# Mutational analysis of a nanobody designed against WhiB7

The target was the probable transcriptional regulator WhiB7 of *Mycobacterium tuberculosis*.

Target sequence: MSVLTVPRQTPRQRLPVLPCHVGDPDLWFADTPAGLEVAKTLCVSCPIRRQCLAAALQRAEPWGVWGGEIFDQGSIVSHKRPRGRPRKDAVA

Starting nanobody, numbered sequentially: EVQLLESGGGEVQPGGSLRLSCAASGFTFSSGPMSWYRQAPGKQREWVSEITSSGNAKYAESVKGRFTISRDNAKNTLYLQMSSLRAEDTAVYYCAKRLGYPGYDGIRHWGQGTLVTVKP

The predicted pose of the binder on its target:
Amino acid sequence: MSVLTVPRQTPRQRLPVLPCHVGDPDLWFADTPAGLEVAKTLCVSCPIRRQCLAAALQRAEPWGVWGGEIFDQGSIVSHKRPRGRPRKDAVA
Amino acid sequence: EVQLLESGGGEVQPGGSLRLSCAASGFTFSSGPMSWYRQAPGKQREWVSEITSSGNAKYAESVKGRFTISRDNAKNTLYLQMSSLRAEDTAVYYCAKRLGYPGYDGIRHWGQGTLVTVKP
């Protein structure tokens, strides 16, 4: 029952099942490129992917996969940037 | 109830070493990363290091090579081995646990902190 007239301290209604809440939480902080790519792929289906990414940027997350992107000290790591930094995969 | 209790702080000479401990209770310690933060007088709290339940660790650039984070999941304890301490490492050190995991709300539970003083 979707009722939005409840008190201001209501619990979240119809919470989606988030990929990061089902699997191994460490995967989103993996130390291998393969692990990080699995986490990114799982984030593609996340219903709050865009909000998750925006919040992680605002918090300047130091590492991990947030909203489908790999973070390093508050910035998204670009793994497809051949200019100046010839990294094909995420560098731990 | 989540509780984090840091210990092991103290005074040390430059170049010295200290080992901090954080005793954790009230949650499944072996599930998800744990971190250390620090706050120097007059400064904002800053991330120092974080370690996953399986042992994968990351460090702030300012401490890389000098600090080692570790955890003992059987004892529900997080550690920070600090070596080659410098005056700029003087701070209150906090153990932290992410509440929304991986939480997009950014809320963490904090311990009360343990003071590390590196004498000039």

All structures and binding outcomes described here came from prediction, and none from measurement.

## 1. Y101I

The CDR3 mutation Y101I ranked slightly worse than the starting design. Isoleucine kept the backbone hydrogen bond from Tyr101 to target His21 and added packing against target Phe29. These contacts did not explain the small decline.

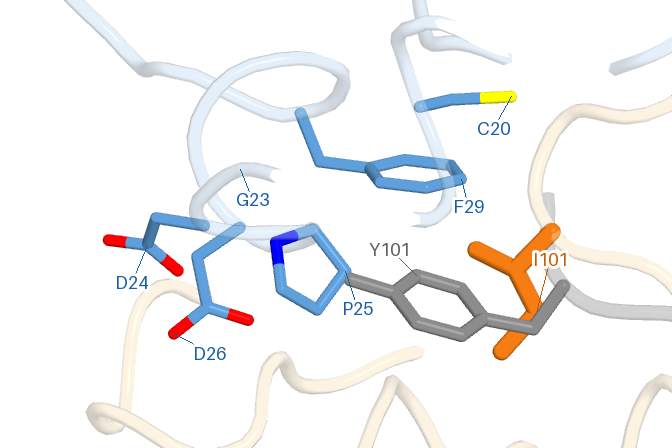
Y101I, with the old side chain in gray, the new in orange and target residues, including Cys20, Pro25 and Phe29, in blue. Each close-up shows one of several predicted models, with close polar atoms joined by dashes; the text counts only contacts that most of the models share.

## 2. S53R

Computed binding went down with S53R in CDR2. Ser53 had hydrogen-bonded to target Asp26 through both backbone and side chain, whereas arginine formed salt bridges with target Asp24 and Asp26. Charge pairing may not have repaid the lost bonds, and binder Arg98 also came near the like-charged target Arg59.

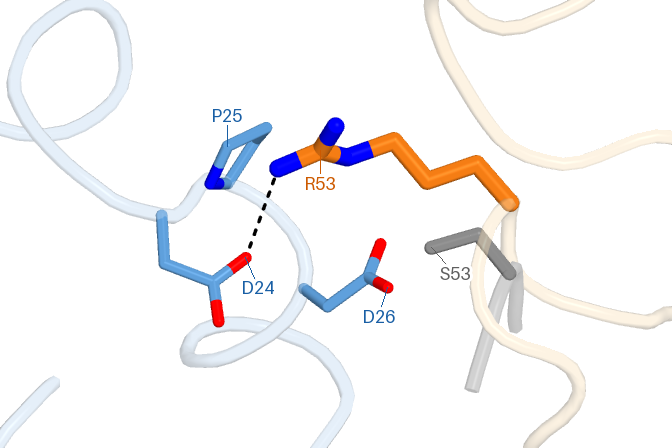
S53R beside target Asp24, Pro25 and Asp26.

## 3. S53N

S53N ranked about level with the starting design and was not kept. Asparagine retained only the backbone bond to target Asp26, suggesting that the serine hydroxyl was dispensable.

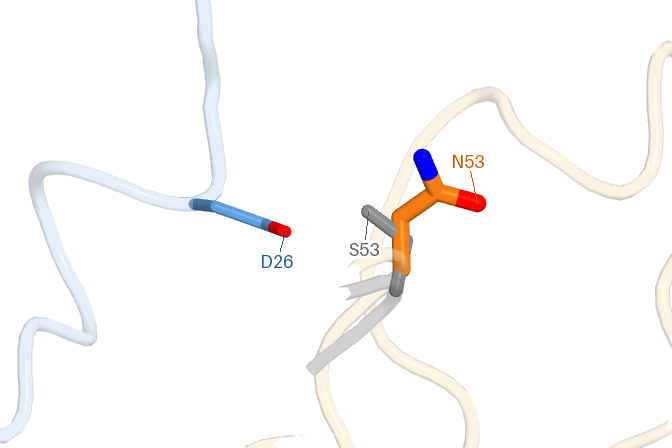
S53N with target Asp26.

## 4. Y101N

Y101N left predicted binding essentially unchanged, so the starting design remained the running best. The backbone bond to target His21 gave way to a hydrogen bond with the backbone of target Cys20 and packing against Cys20, His21 and Pro25. An aromatic ring appeared unnecessary here.

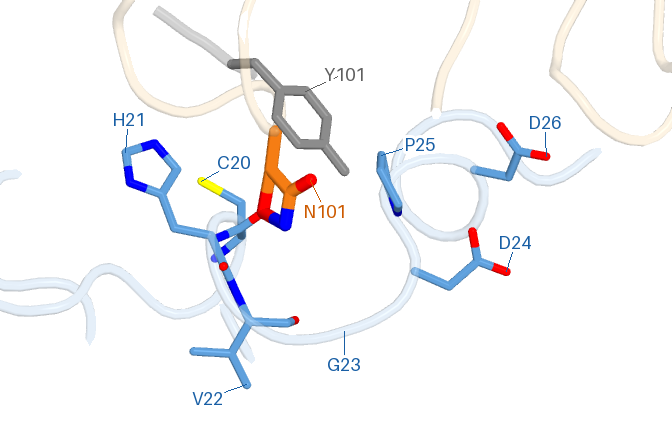
Y101N along the target segment from Cys20 to Asp26.

## 5. R98P

The calculation strongly disfavored R98P in CDR3. Arg98 had formed a salt bridge with target Glu61 and rested against target Trp66. Proline lacks that charge and reach, and may also have distorted the loop, although the variant could not be placed reliably on the target.

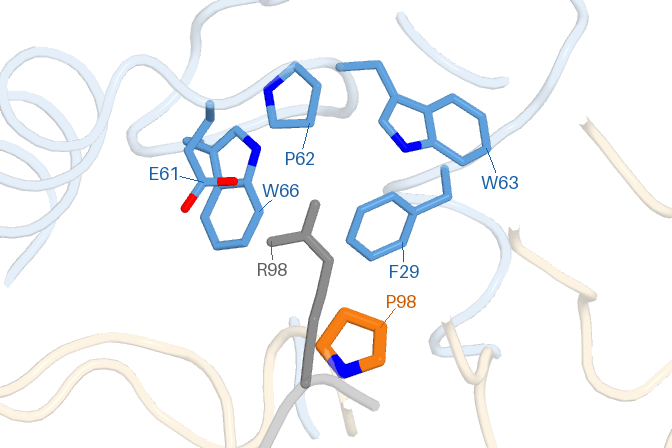
R98P with target Phe29, Glu61, Pro62, Trp63 and Trp66.

## 6. R108K

R108K, in CDR3, was slightly superior by the score and became the running best. Arg108 had paired with target Glu61, while lysine made no consistent target contact. The salt bridge thus seemed expendable, but its loss did not account for the gain.

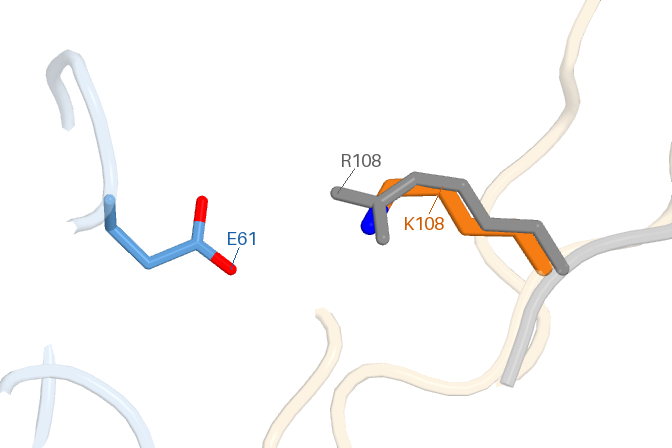
R108K with target Glu61.

## 7. Y101I

Repeated on the Lys108 background, Y101I ranked about the same as the running best and was set aside. Tyrosine here lay against target Cys20 and His21, and isoleucine against Pro25 and Phe29, plausibly an even exchange of packing.

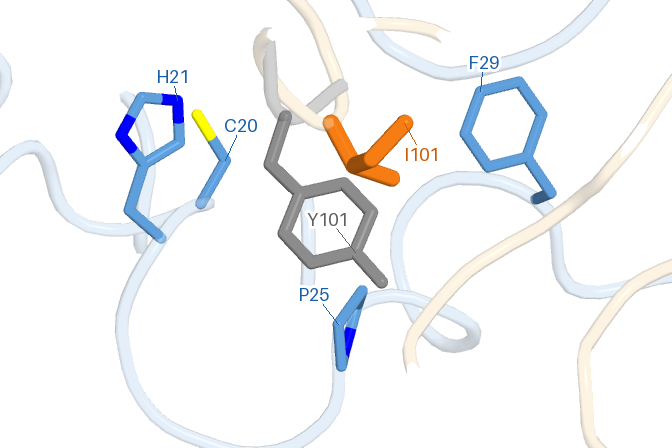
Y101I among target Cys20, His21, Pro25 and Phe29.

## 8. S30F+S53R+Y101I+G103P

The variant S30F+S53R+Y101I+G103P was predicted to bind better, and all four mutations were carried forward. The binder shifted, and its Thr52 gained a hydrogen bond to target Asp26. In CDR3, Pro103 packed against target Cys20, replacing the backbone bond from Gly103 to target Arg59, and Ile101 contacted target His21. Arg53 only grazed target Asp24 and Asp26, and position 30 in CDR1 still had no stable partner.

Replacing flexible glycine with proline may have stiffened the loop usefully, but no single mutation could be credited.

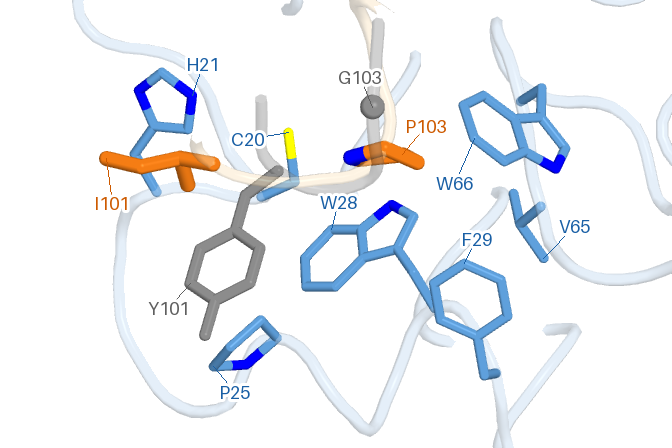
G103P and Y101I near target Cys20, His21, Phe29 and Trp66.

## 9. N56R+A57T+K58R+P103F

N56R+A57T+K58R+P103F ranked worse than the new running best. In CDR2, Arg56 formed a salt bridge with target Asp31 but gave up the hydrogen bond from Asn56 to the backbone of target Phe29. Positions 57 and 58 met target Trp63 much as before.

Phe103 reached beyond target Cys20 to Pro25, Trp28, Phe29 and Trp66, yet the binder moved and its Thr52 lost target Asp26 and Phe29. The disturbance to CDR2 may have outweighed the added packing, though the individual effects were not separable.

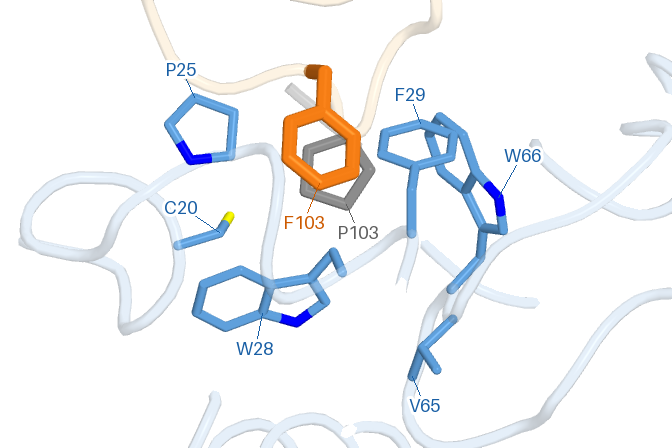
P103F with target Cys20, Pro25, Trp28, Phe29 and Trp66.

## 10. K108R

The reversion K108R made little difference to computed binding, and lysine was retained. Arginine restored the salt bridge to target Glu61, which Lys108 only brushed, again suggesting that this pairing contributed little.

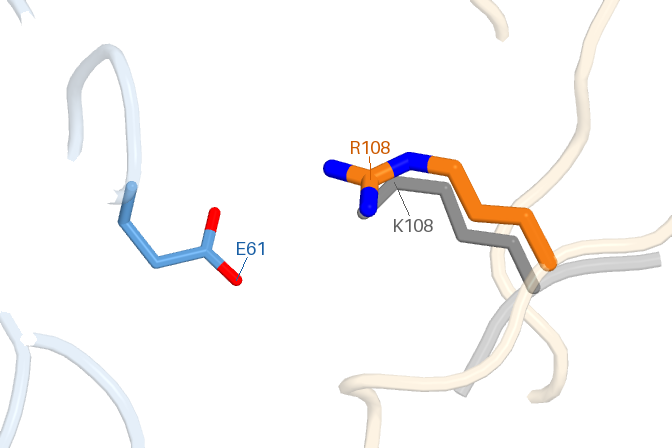
K108R beside target Glu61.

## 11. L99D

L99D, in CDR3, was probably inferior by the score and was not adopted. Neither residue held a steady contact with the target, but the binder shifted, separating its Ile101 from target His21 and its Pro103 from target Cys20. Any penalty was presumably indirect, perhaps from placing a charge where leucine had supported the loop.

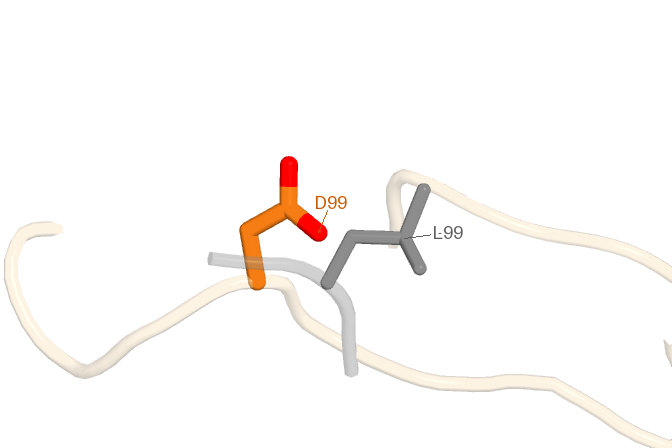
L99D, with no target residue near enough to be shown.

## 12. E50V

Computed binding fell sharply with E50V in CDR2. Glu50 had both hydrogen-bonded to target Trp63 and packed against it. A valine side chain cannot accept a bond from the indole NH, a plausible cause, although no dependable binding geometry emerged for this variant.

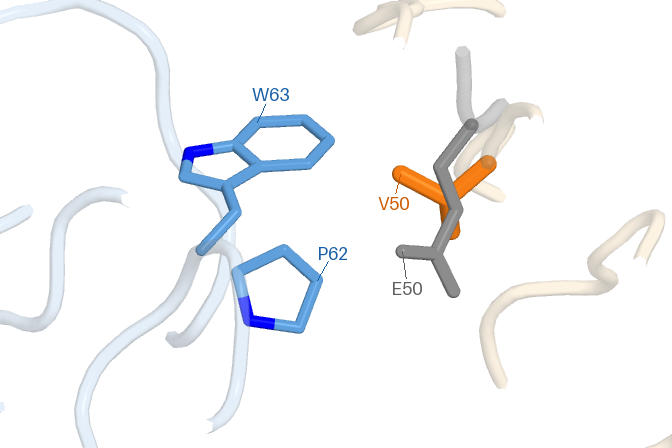
E50V with target Pro62 and Trp63.

## 13. E50V+I101T+Y104S+G106R

E50V+I101T+Y104S+G106R was predicted to bind far worse. In a shifted complex, Val50 touched target Trp63 without the hydrogen bond, and Ser104 lost the packing of Tyr104 against target Leu18, Ile48 and Cys52. Thr101 gained a hydrogen bond to target His21, while Arg106 found no lasting partner. Since E50V alone had been strongly disfavored, it may have sufficed to cause the decline.

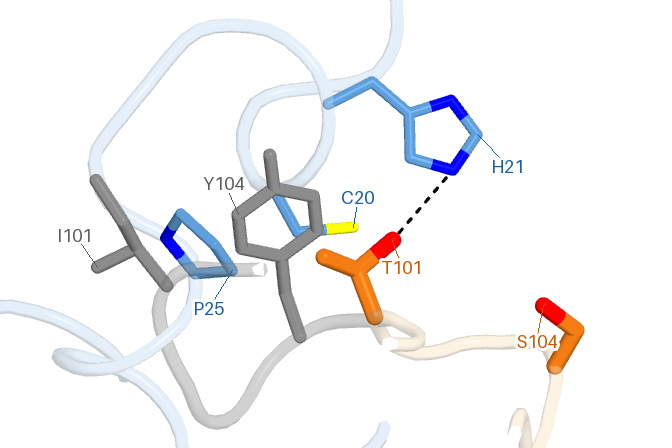
Y104S and I101T near target Cys20, His21 and Pro25, with the old binder superimposed on the new pose.

## 14. Y104W

The calculation favored Y104W in CDR3, and this variant became the running best. Whereas tyrosine had lain against target Leu18, Ile48 and Cys52, tryptophan settled on Pro25 and Phe29 as the binder repositioned. Binder Asn56 gained a hydrogen bond to the backbone of target Asp26, and the backbone of binder Pro102 gained one to target His21. The broad indole probably suited the proline and phenyl rings, though the new bonds may also have helped.

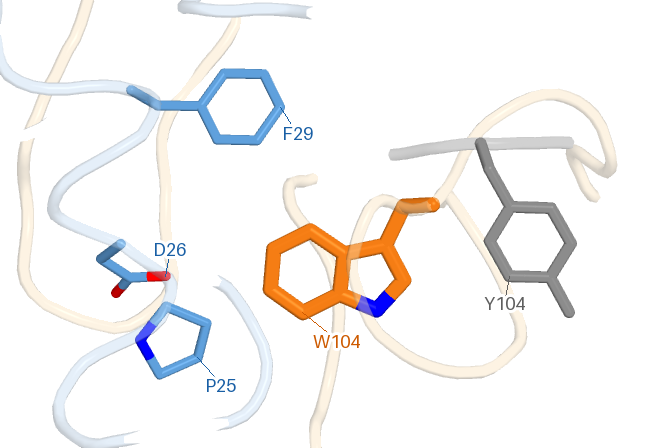
Y104W near target Pro25, Asp26 and Phe29, with the old binder overlaid on the new pose.

## 15. T52Y

T52Y, in CDR2, ranked far worse than the running best. Thr52 had hydrogen-bonded to target Asp26 and fitted against Asp26, Phe29 and Trp63, of which tyrosine kept only Phe29. The binder was displaced, and its Trp47 and Glu50 both lost target Trp63. The ring was probably too large for this enclosed position.

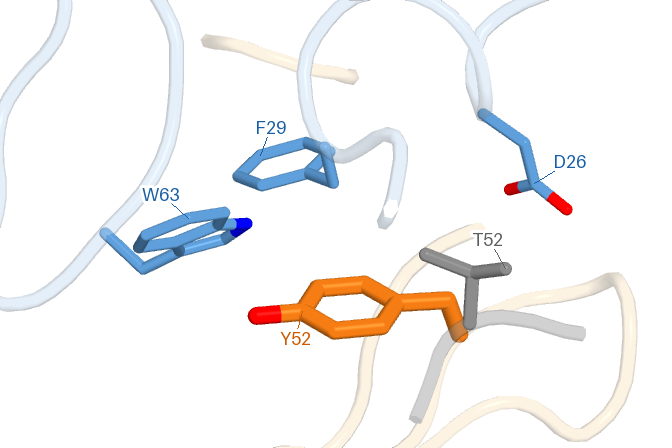
T52Y among target Asp26, Phe29 and Trp63.

## The resulting design and the preferences of WhiB7

The best design overall was variant 14, which carried S30F+S53R+Y101I+G103P+Y104W+R108K. It ranked far better than the starting nanobody, and its interface was predicted with confidence.

Final sequence: EVQLLESGGGEVQPGGSLRLSCAASGFTFFSGPMSWYRQAPGKQREWVSEITRSGNAKYAESVKGRFTISRDNAKNTLYLQMSSLRAEDTAVYYCAKRLGIPPWDGIKHWGQGTLVTVKP

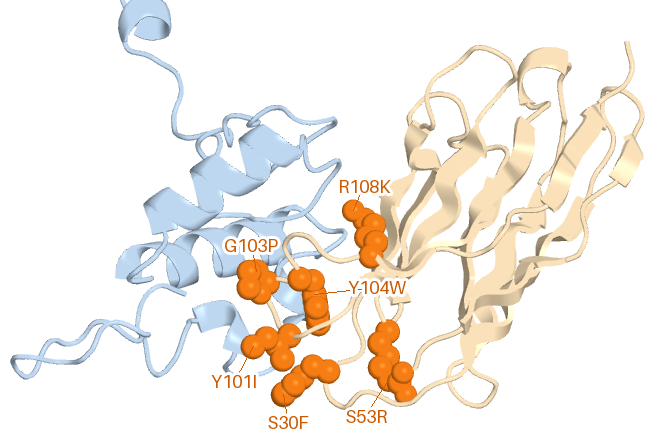
The final complex, with the target in pale blue, the binder in pale orange and side chains that differ from the start as orange spheres.

In CDR2, the predictions favored a hydrogen-bond acceptor at position 50 for target Trp63 and a compact polar residue at 52 between target Asp26, Phe29 and Trp63. Binder Ser54 and Asn56 added hydrogen bonds in this region, while Pro33, Trp47 and Lys58 supplied packing around the two aromatic rings.

In CDR3, they favored a long cationic side chain at 98, reaching target Glu61 and Trp66, and tryptophan at 104 over target Pro25 and Phe29. Prolines at 102 and 103 covered target Cys20, although their contributions were never isolated. Position 101 tolerated varied side chains, and 108 accepted lysine or arginine.

The predictions argued against valine at 50, a bulky ring at 52, proline at 98 and probably aspartate at 99. New salt bridges did not reliably raise computed binding, and the favored variants all preserved the fit of binder Glu50 and Thr52 around target Trp63.